# Mutating a minibinder against small ubiquitin-related modifier

The target is small ubiquitin-related modifier, from Ecdysozoa.

Target sequence: MSESKDETEYIKLKVVGQDSNEIHFRVKMSTQMGKLKKSYSERVGVPLSSLRFLFDGRRINDDETPKALEMEQDDVIEVYQEQSGGNEDSSSSPLPLEAIRRWDL

Starting binder sequence: PPENVLELVARRNPDGSIVYALILGARLARSPRVRALLERFAEGDAILPYDRNGHPFALVADGATREEVEALGERVPAAFREELAQ

The two are predicted to dock like this:
């Protein structure tokens, strides 16, 4: 019995960077992968243009979906540096976070 | 952040846009009721990052206004207290 795989189902994807960081995302099968790529970029604070996302060795395009890529629960996406720059890949210098409000619980 | 702390933060991207996020201390991140609250919000446009143990550690609210993310943050204390009262 196959599980329901229509566009409204969620799956968990594992996004693994070169430094062994691993961030998981729950996405719908219809989610445009550009949203995941942007969320990762903003989470790690590195410009999206400096990153390349691969699934099964293929570059993931922004308009593709987990459904179109035939992704399943716990599939892995690998993240690499774009090779266009020399050392200016200052991806080691994340953009700063500004604290605005705090709740102590 | 400390384990019982929730922070609202902002990041200014190079293109001038601002992204708001809630950053969760570890005890909040482990709370199933807090997780459920955040996941209901994420069924909109937000996508939650999780650590390798399946605990959410931040909510990045791309496209959300500061007011929307702050309103969500105001609901976290009640969800956390319900978890403690079990």
């Amino acid at each position: 019995m196959s599980e329901s795989k229509d566009e409204t189902e969620y799956i968990k994807l594992k996004v693994v960077g070169q430094d062994s960081n691993e961030i998981h995302f729950r996405v719908k099968m219809s989610t445009q992968m550009g949203k995941l790529k942007k969320s990762y970029s903003e989470r790690v604070g590195v410009p999206l243009s400096s990153l390349r996302f691969l699934f099964d060795g293929r570059r993931i395009n922004d308009d593709e979906t987990p459904k179109a890529l035939e992704m399943e629960q716990d599939d892995v996406i690998e993240v690499y540096q774009e090779q266009s720059g020399g050392n200016e890949d200052s991806s080691s210098s994340p953009l700063p976070l500004e604290a605005i409000r705090r709740w102590d619980l | 952040p400390p384990e019982n702390v929730l922070e609202l933060v902002a990041r200014r991207n190079p293109d001038g846009s601002i992204v708001y996020a809630l950053i969760l201390g570890a005890r909040l991140a482990r709370s199933p009721r807090v997780r459920a609250l955040l996941e209901r919000f994420a069924e909109g446009d937000a996508i939650l990052p999780y650590d390798r143990n399946g605990h959410p550690f931040a909510l990045v609210a791309d496209g959300a206004t500061r007011e929307e993310v702050e309103a969500l943050g105001e609901r976290v204390p009640a969800a956390f207290r319900e978890e403690l009262a079990q």

All structures and binding effects here are computed, and would need experiments to confirm them.

## Helix 2, the loops and their neighbors

We begin with E39V, in the binder's helix 2, where the glutamate only grazes the target's R26. The binder with E39V is predicted to match the starting design, which remains the current lead. The valine makes no lasting contact, so that light touch seems to matter little.

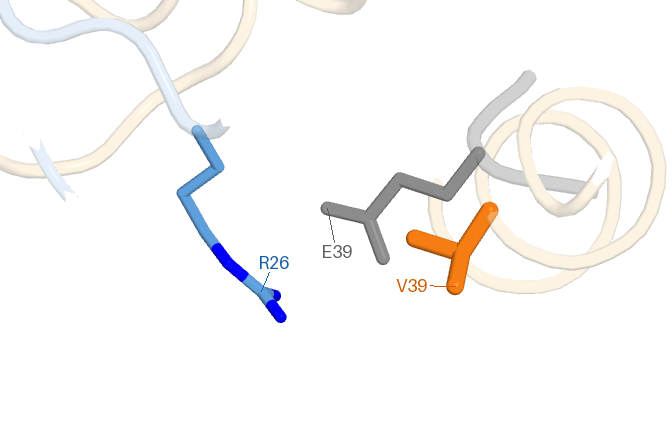
E39V beside the target's R26, with the old side chain gray, the new one orange and the target's residues blue. Only one of the repeated predictions is pictured each time, with dashes for its possible hydrogen bonds; the text follows the consensus of the predictions, so the two can differ.

Next comes E39D/D45Y, which also changes a loop aspartate that brushes the target's K35. Next to the current lead, this variant is predicted to bind about equally well, and we set it aside. D39 has no stable contact, and Y45 just reaches the target's R26. The pose shifts, trading packing on the target's F25 and K35 for packing on R101 and R102, perhaps an even exchange.

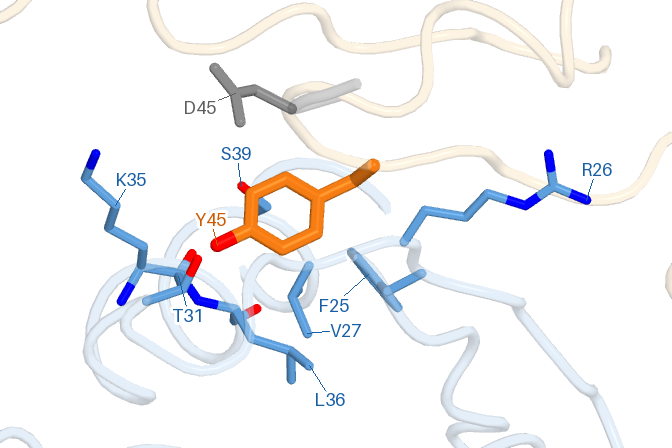
D45Y near the target's F25, R26 and K35, with the old binder laid onto the new pose.

L6Q/Y50L changes strands 1 and 3. The binder's L6 packs on the target's W103, Y50 lies against H24 and R26, and both make backbone hydrogen bonds to the target. It would seem that the pair leaves predicted affinity lower, so we drop it. No reliable pose emerges, and either mutation could be responsible.

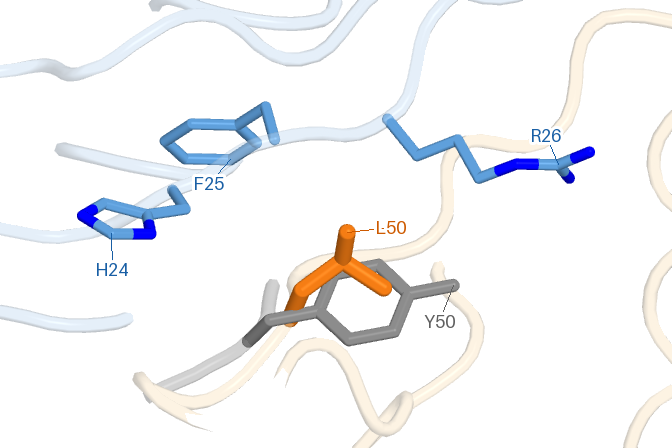
Y50L with the target's H24, F25 and R26.

D62Q replaces a loop aspartate that forms a salt bridge with the target's K38. The binder bearing D62Q is expected to stick about as well as the current lead, which stays. The glutamine skims the target's K35, K38, S39 and E42, so a long polar side chain may be an adequate substitute for the charge.

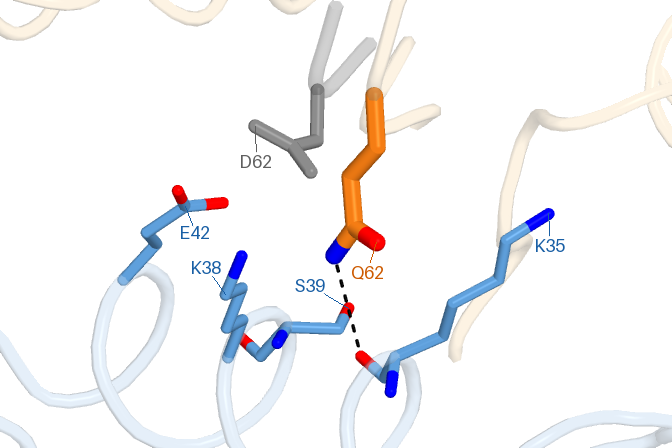
D62Q with the target's K35, K38, S39 and E42.

Now consider E43L/F80Y. The binder's loop residue E43 rests on the target's Y10, and F80, in helix 3, on L105. The binder with both mutations is predicted to outbind the current lead by a wide margin, and takes its place. L43 has no steady contact, while Y80 still rests on L105. Elsewhere, the binder's I47 gains the target's V27, and the binder's R11 forms a salt bridge with E42, though it also nears the like-charged K38. The interface may be settling differently, but we cannot credit either mutation alone.

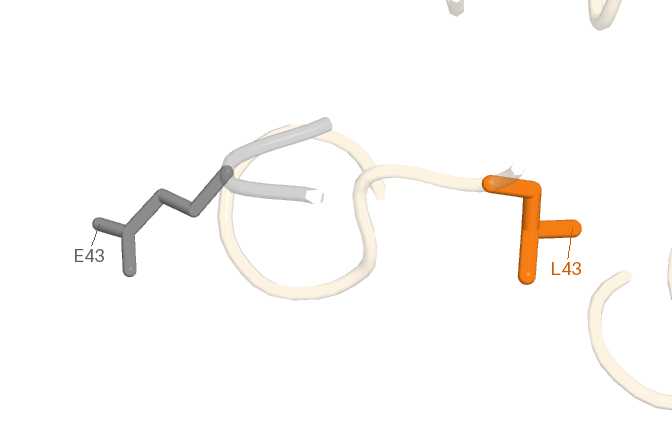
E43L, with the old binder laid onto the new pose and no target residue close enough to draw.

## Strand 3 and the nearby loops

D51L sits in the loop after strand 3, where the aspartate lightly touches the target's E22 and H24. Next to the current lead, this variant is predicted to bind far worse, and is discarded. The leucine grazes the target's R43, and the binder's D62 and E70 lose packing on K35 and R101. The aspartate's faint contacts do not explain so large a drop; it may help shape the loop.

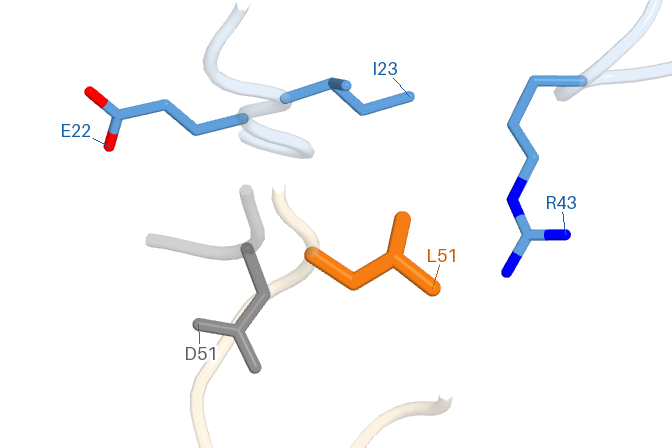
D51L with the target's E22, I23 and R43.

L48I changes a strand 3 residue whose backbone hydrogen-bonds to the target's R26. It would seem that L48I leaves predicted affinity higher, and we carry it forward. The isoleucine keeps that bond and adds packing on R26. It also branches at the beta carbon, which favors a strand and may steady the pairing.

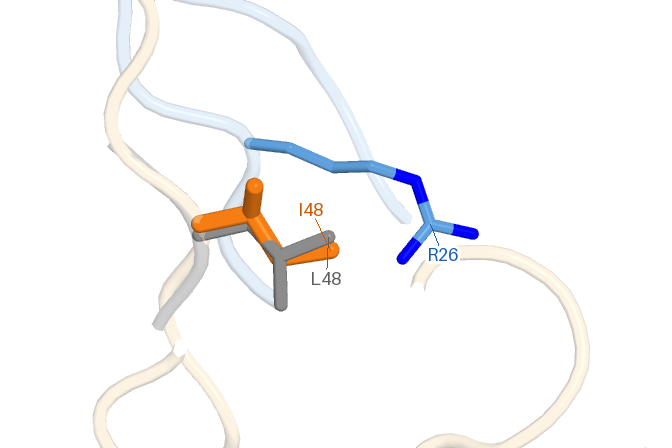
L48I beside the target's R26.

With Y50D, we replace the tyrosine that pairs with the backbone of the target's H24 and packs on H24 and R26. The binder bearing Y50D is expected to stick far less well than the current lead, so the tyrosine stays. The aspartate holds on to H24 but loses R26, and the binder's F57 comes away from the target's I23 and R43. A small charged group apparently cannot replace the ring's broad surface, even near an arginine.

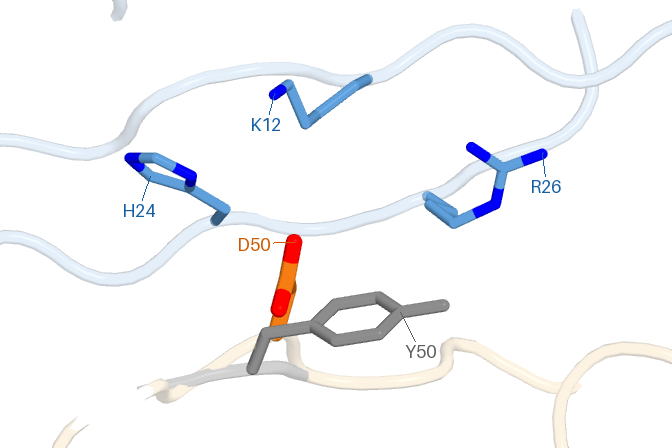
Y50D with the target's K12, H24 and R26.

I47L alters the strand 3 residue nestled among the target's F25, V27, T31 and K35. The binder with I47L is predicted to match the current lead, and is not kept. The leucine exchanges T31 for L36 and retains the rest, suggesting that this largely hydrophobic patch accepts either shape.

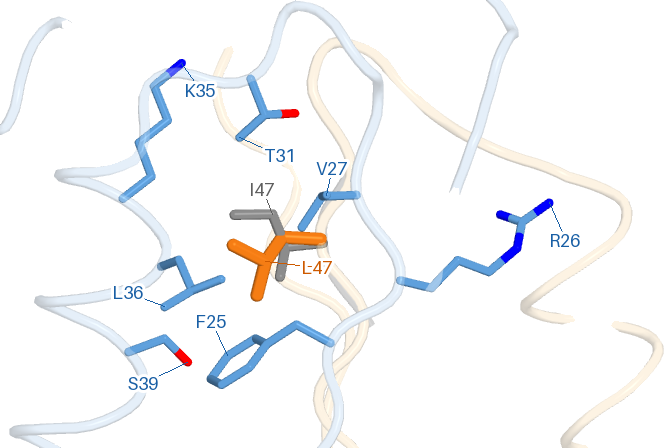
I47L among the target's F25, V27, T31, K35 and L36.

D62S returns to the loop aspartate, which by now packs on the target's K35 and forms a salt bridge with it. Next to the current lead, this variant is predicted to bind worse, so we keep D62. The serine still touches K35, but the salt bridge is gone. Since glutamine was tolerated in an earlier background, serine may suffer from having neither charge nor reach.

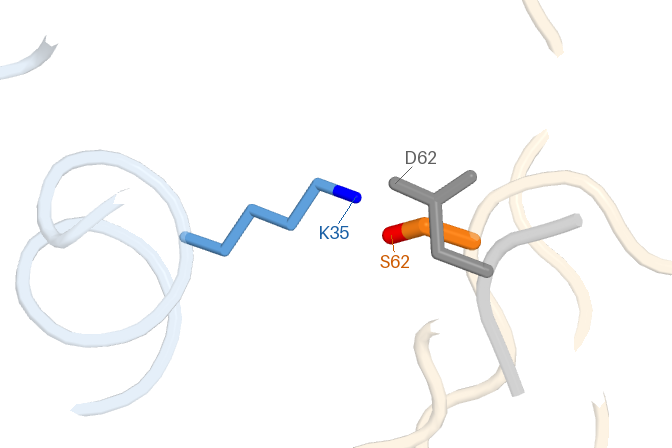
D62S beside the target's K35.

P49Y replaces a strand 3 proline that packs on the target's F25. It would seem that P49Y leaves predicted affinity higher, making this the current lead. The tyrosine keeps F25 and both packs on and hydrogen-bonds to the target's S39, though some packing elsewhere is lost. A larger side chain probably fills the space between the target's strand and helix better, and removing proline may also suit the binder's strand.

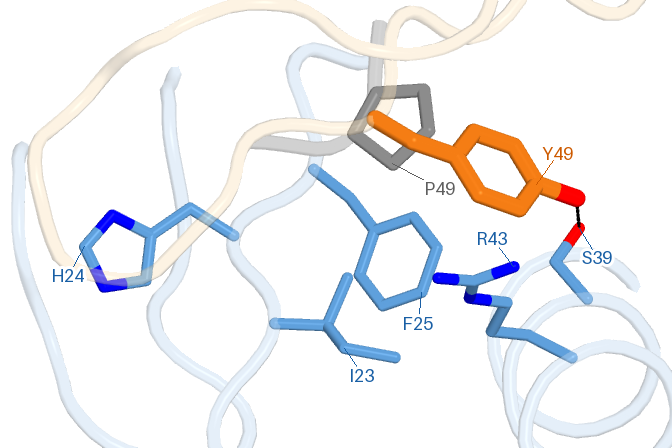
P49Y with the target's I23, F25, S39 and R43.

I48T changes the isoleucine that packs on the target's R26 and pairs with its backbone. The binder bearing I48T is expected to stick about as well as the current lead, which we retain. The threonine keeps the backbone bond without the packing. Because it too is beta-branched, strand preference may explain isoleucine's earlier gain better than that packing does.

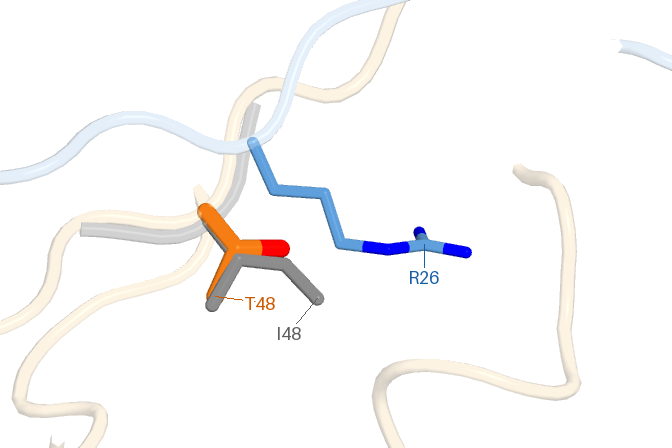
I48T beside the target's R26.

## Strand 1 and the target's C-terminal segment

Now we try L8M/E39A. In strand 1, L8 pairs with the backbone of the target's I100 and R101 and packs on both, as well as W103. The binder's E39 now packs on the target's R26 and makes a backbone hydrogen bond to it. The binder with these mutations is predicted to underperform the current lead badly, and is dropped. The hydrogen bonds at both positions survive, but M8 loses its packing on R101, and A39 its packing on R26. Earlier tolerance at position 39 casts suspicion on L8M, although E39 had less contact then and neither mutation is tested alone.

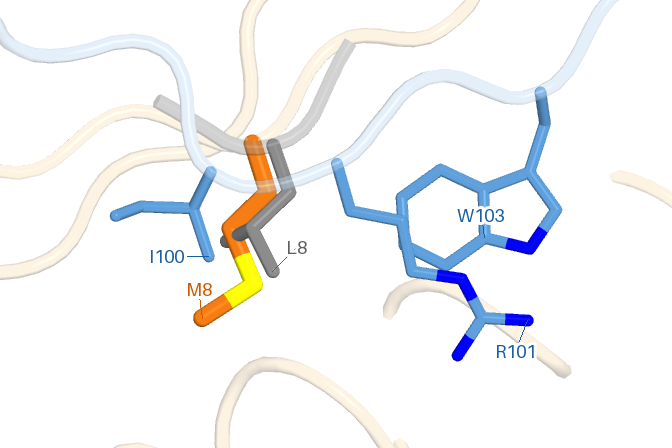
L8M with the target's I100, R101 and W103.

Further along strand 1 is A10S, where the alanine pairs with the backbone of the target's E98 and touches I100. Next to the current lead, this variant is predicted to bind equally well, and the alanine stays. The serine preserves the pairing but loses I100, which the binder's Y20 picks up, possibly in compensation.

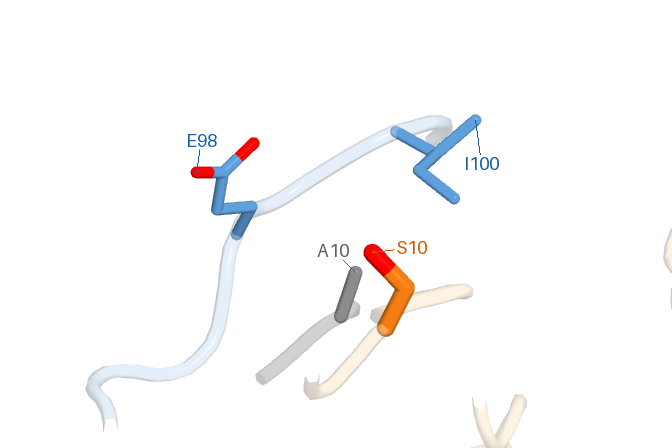
A10S with the target's E98 and I100.

N4V/L6K changes the start of that strand. The binder's N4, in the preceding loop, pairs with the backbone of the target's L105, while L6 pairs with and packs on W103. It would seem that these mutations leave predicted affinity much lower, so neither is kept. The model finds no trustworthy pose. Both variants that put a polar residue at position 6 end this way, hinting that W103 needs a hydrophobic partner, but each carries a second mutation.

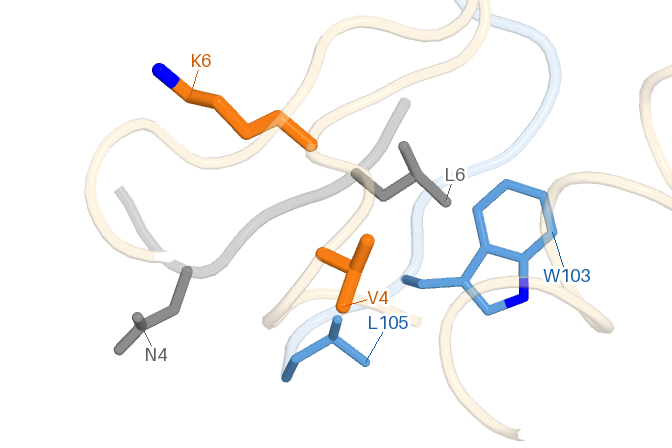
N4V/L6K near the target's W103 and L105, with the variant laid onto the earlier design's pose.

## Strand 3 and helix 3

Y49M revisits the tyrosine that packs on the target's F25 and S39 and hydrogen-bonds to S39. The binder bearing Y49M is expected to stick better than the current lead, and replaces it. The methionine gives up the hydrogen bond but packs on I23 and R43 as well as F25 and S39, and the binder's D45 gains a salt bridge with K35 while losing one with K28. A flexible hydrophobic chain seems to fit this groove better than proline or a rigid aromatic ring.

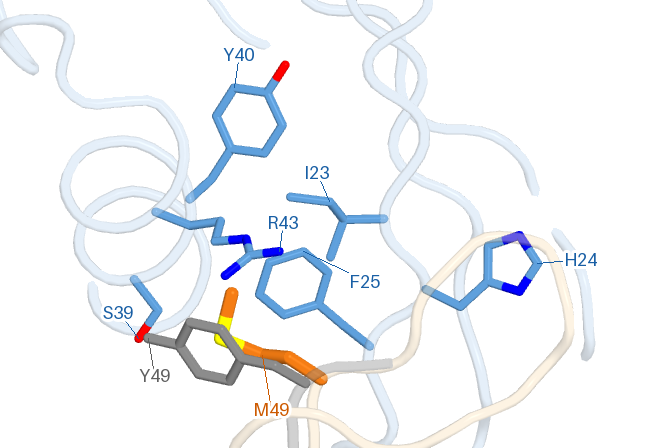
Y49M with the target's I23, F25, S39 and R43.

Y80W enlarges the helix 3 ring that rests on the target's L105. The binder with Y80W is predicted to match the current lead, so we stay with tyrosine. The tryptophan covers the same leucine, and its extra surface apparently adds little.

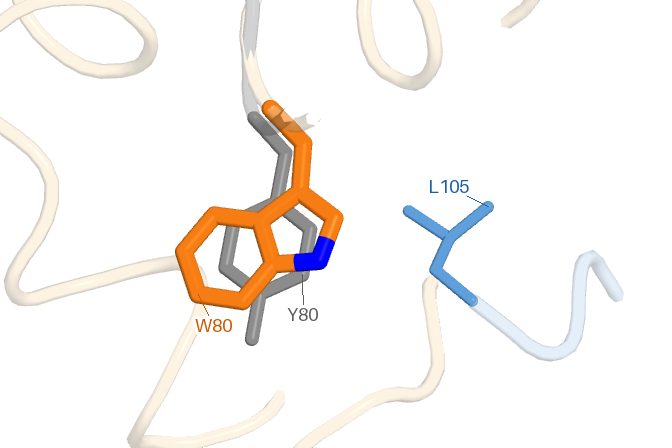
Y80W beside the target's L105.

In the same helix, E70M replaces a glutamate that packs on the target's R101 and W103 and forms a salt bridge with R101. Next to the current lead, this variant is predicted to bind equally well, and is not adopted. The methionine keeps the packing without the salt bridge. The charge may be dispensable because the binder's E74 also pairs with R101.

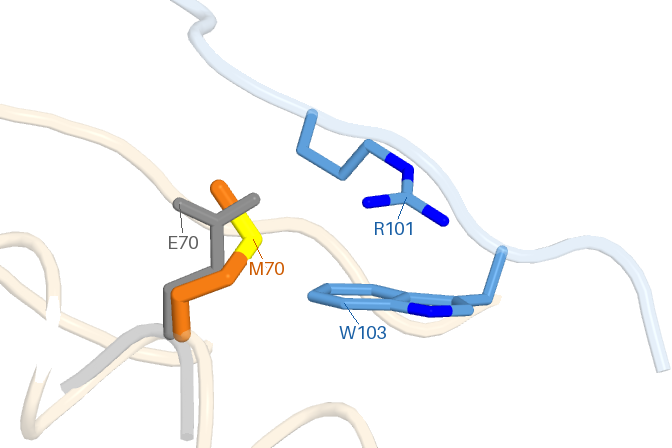
E70M with the target's R101 and W103.

I47P takes us back to the isoleucine set against the target's F25, V27, T31 and K35. It would seem that I47P leaves predicted affinity far lower, so the isoleucine remains. The proline reaches only V27, and the binder's D62 loses its salt bridge with K35. Unlike leucine, proline probably leaves the patch underfilled, and it may distort the strand.

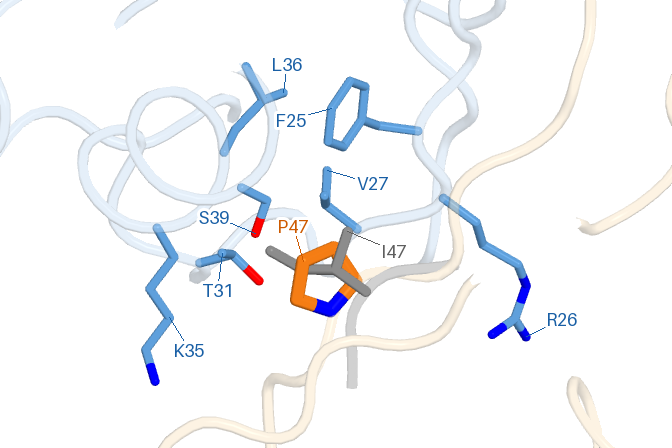
I47P among the target's F25, V27, T31 and K35.

## What this target wants from a binder

The best design carries E43L/L48I/P49M/F80Y and is predicted to bind far better than the start, with a confidently modelled interface.

Final binder sequence: PPENVLELVARRNPDGSIVYALILGARLARSPRVRALLERFALGDAIIMYDRNGHPFALVADGATREEVEALGERVPAAYREELAQ

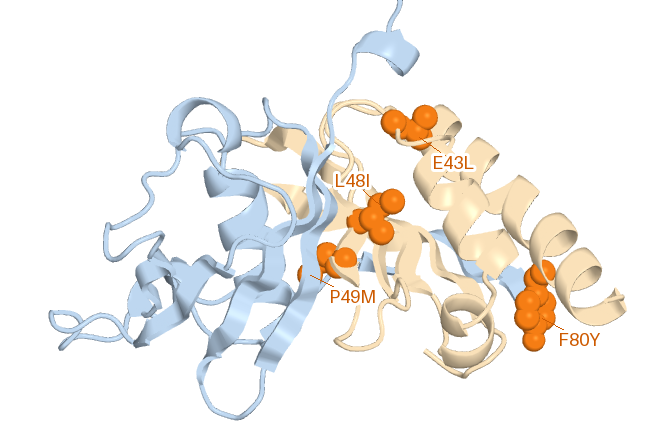
The whole final complex, with the target pale blue, the binder pale orange and the side chains that differ from the start as orange spheres.

The predictions favor a binder that pairs backbones with the target in two places. Strand 3 runs along the target's H24 to R26. It does best with isoleucine or leucine at position 47, a beta-branched residue at 48, methionine at 49 to reach I23, F25, S39 and R43, and tyrosine at 50.

Strand 1 runs along the target's E98 to L105, where the predictions favor keeping the binder's L6 and L8 against W103 and I100, though that evidence comes from paired mutations. Position 10 accepts alanine or serine. Helix 3 backs up this site with an aromatic ring at 80 and glutamate or methionine at 70. The binder's L43 and Y80 are supported only as a pair.

Around the edges, the predictions favor keeping the binder's D51 and an aspartate or glutamine at 62, near the target's lysines. They argue against proline at 47 or 49, aspartate at 50, leucine at 51, serine at 62 and, more tentatively, polar side chains at 6.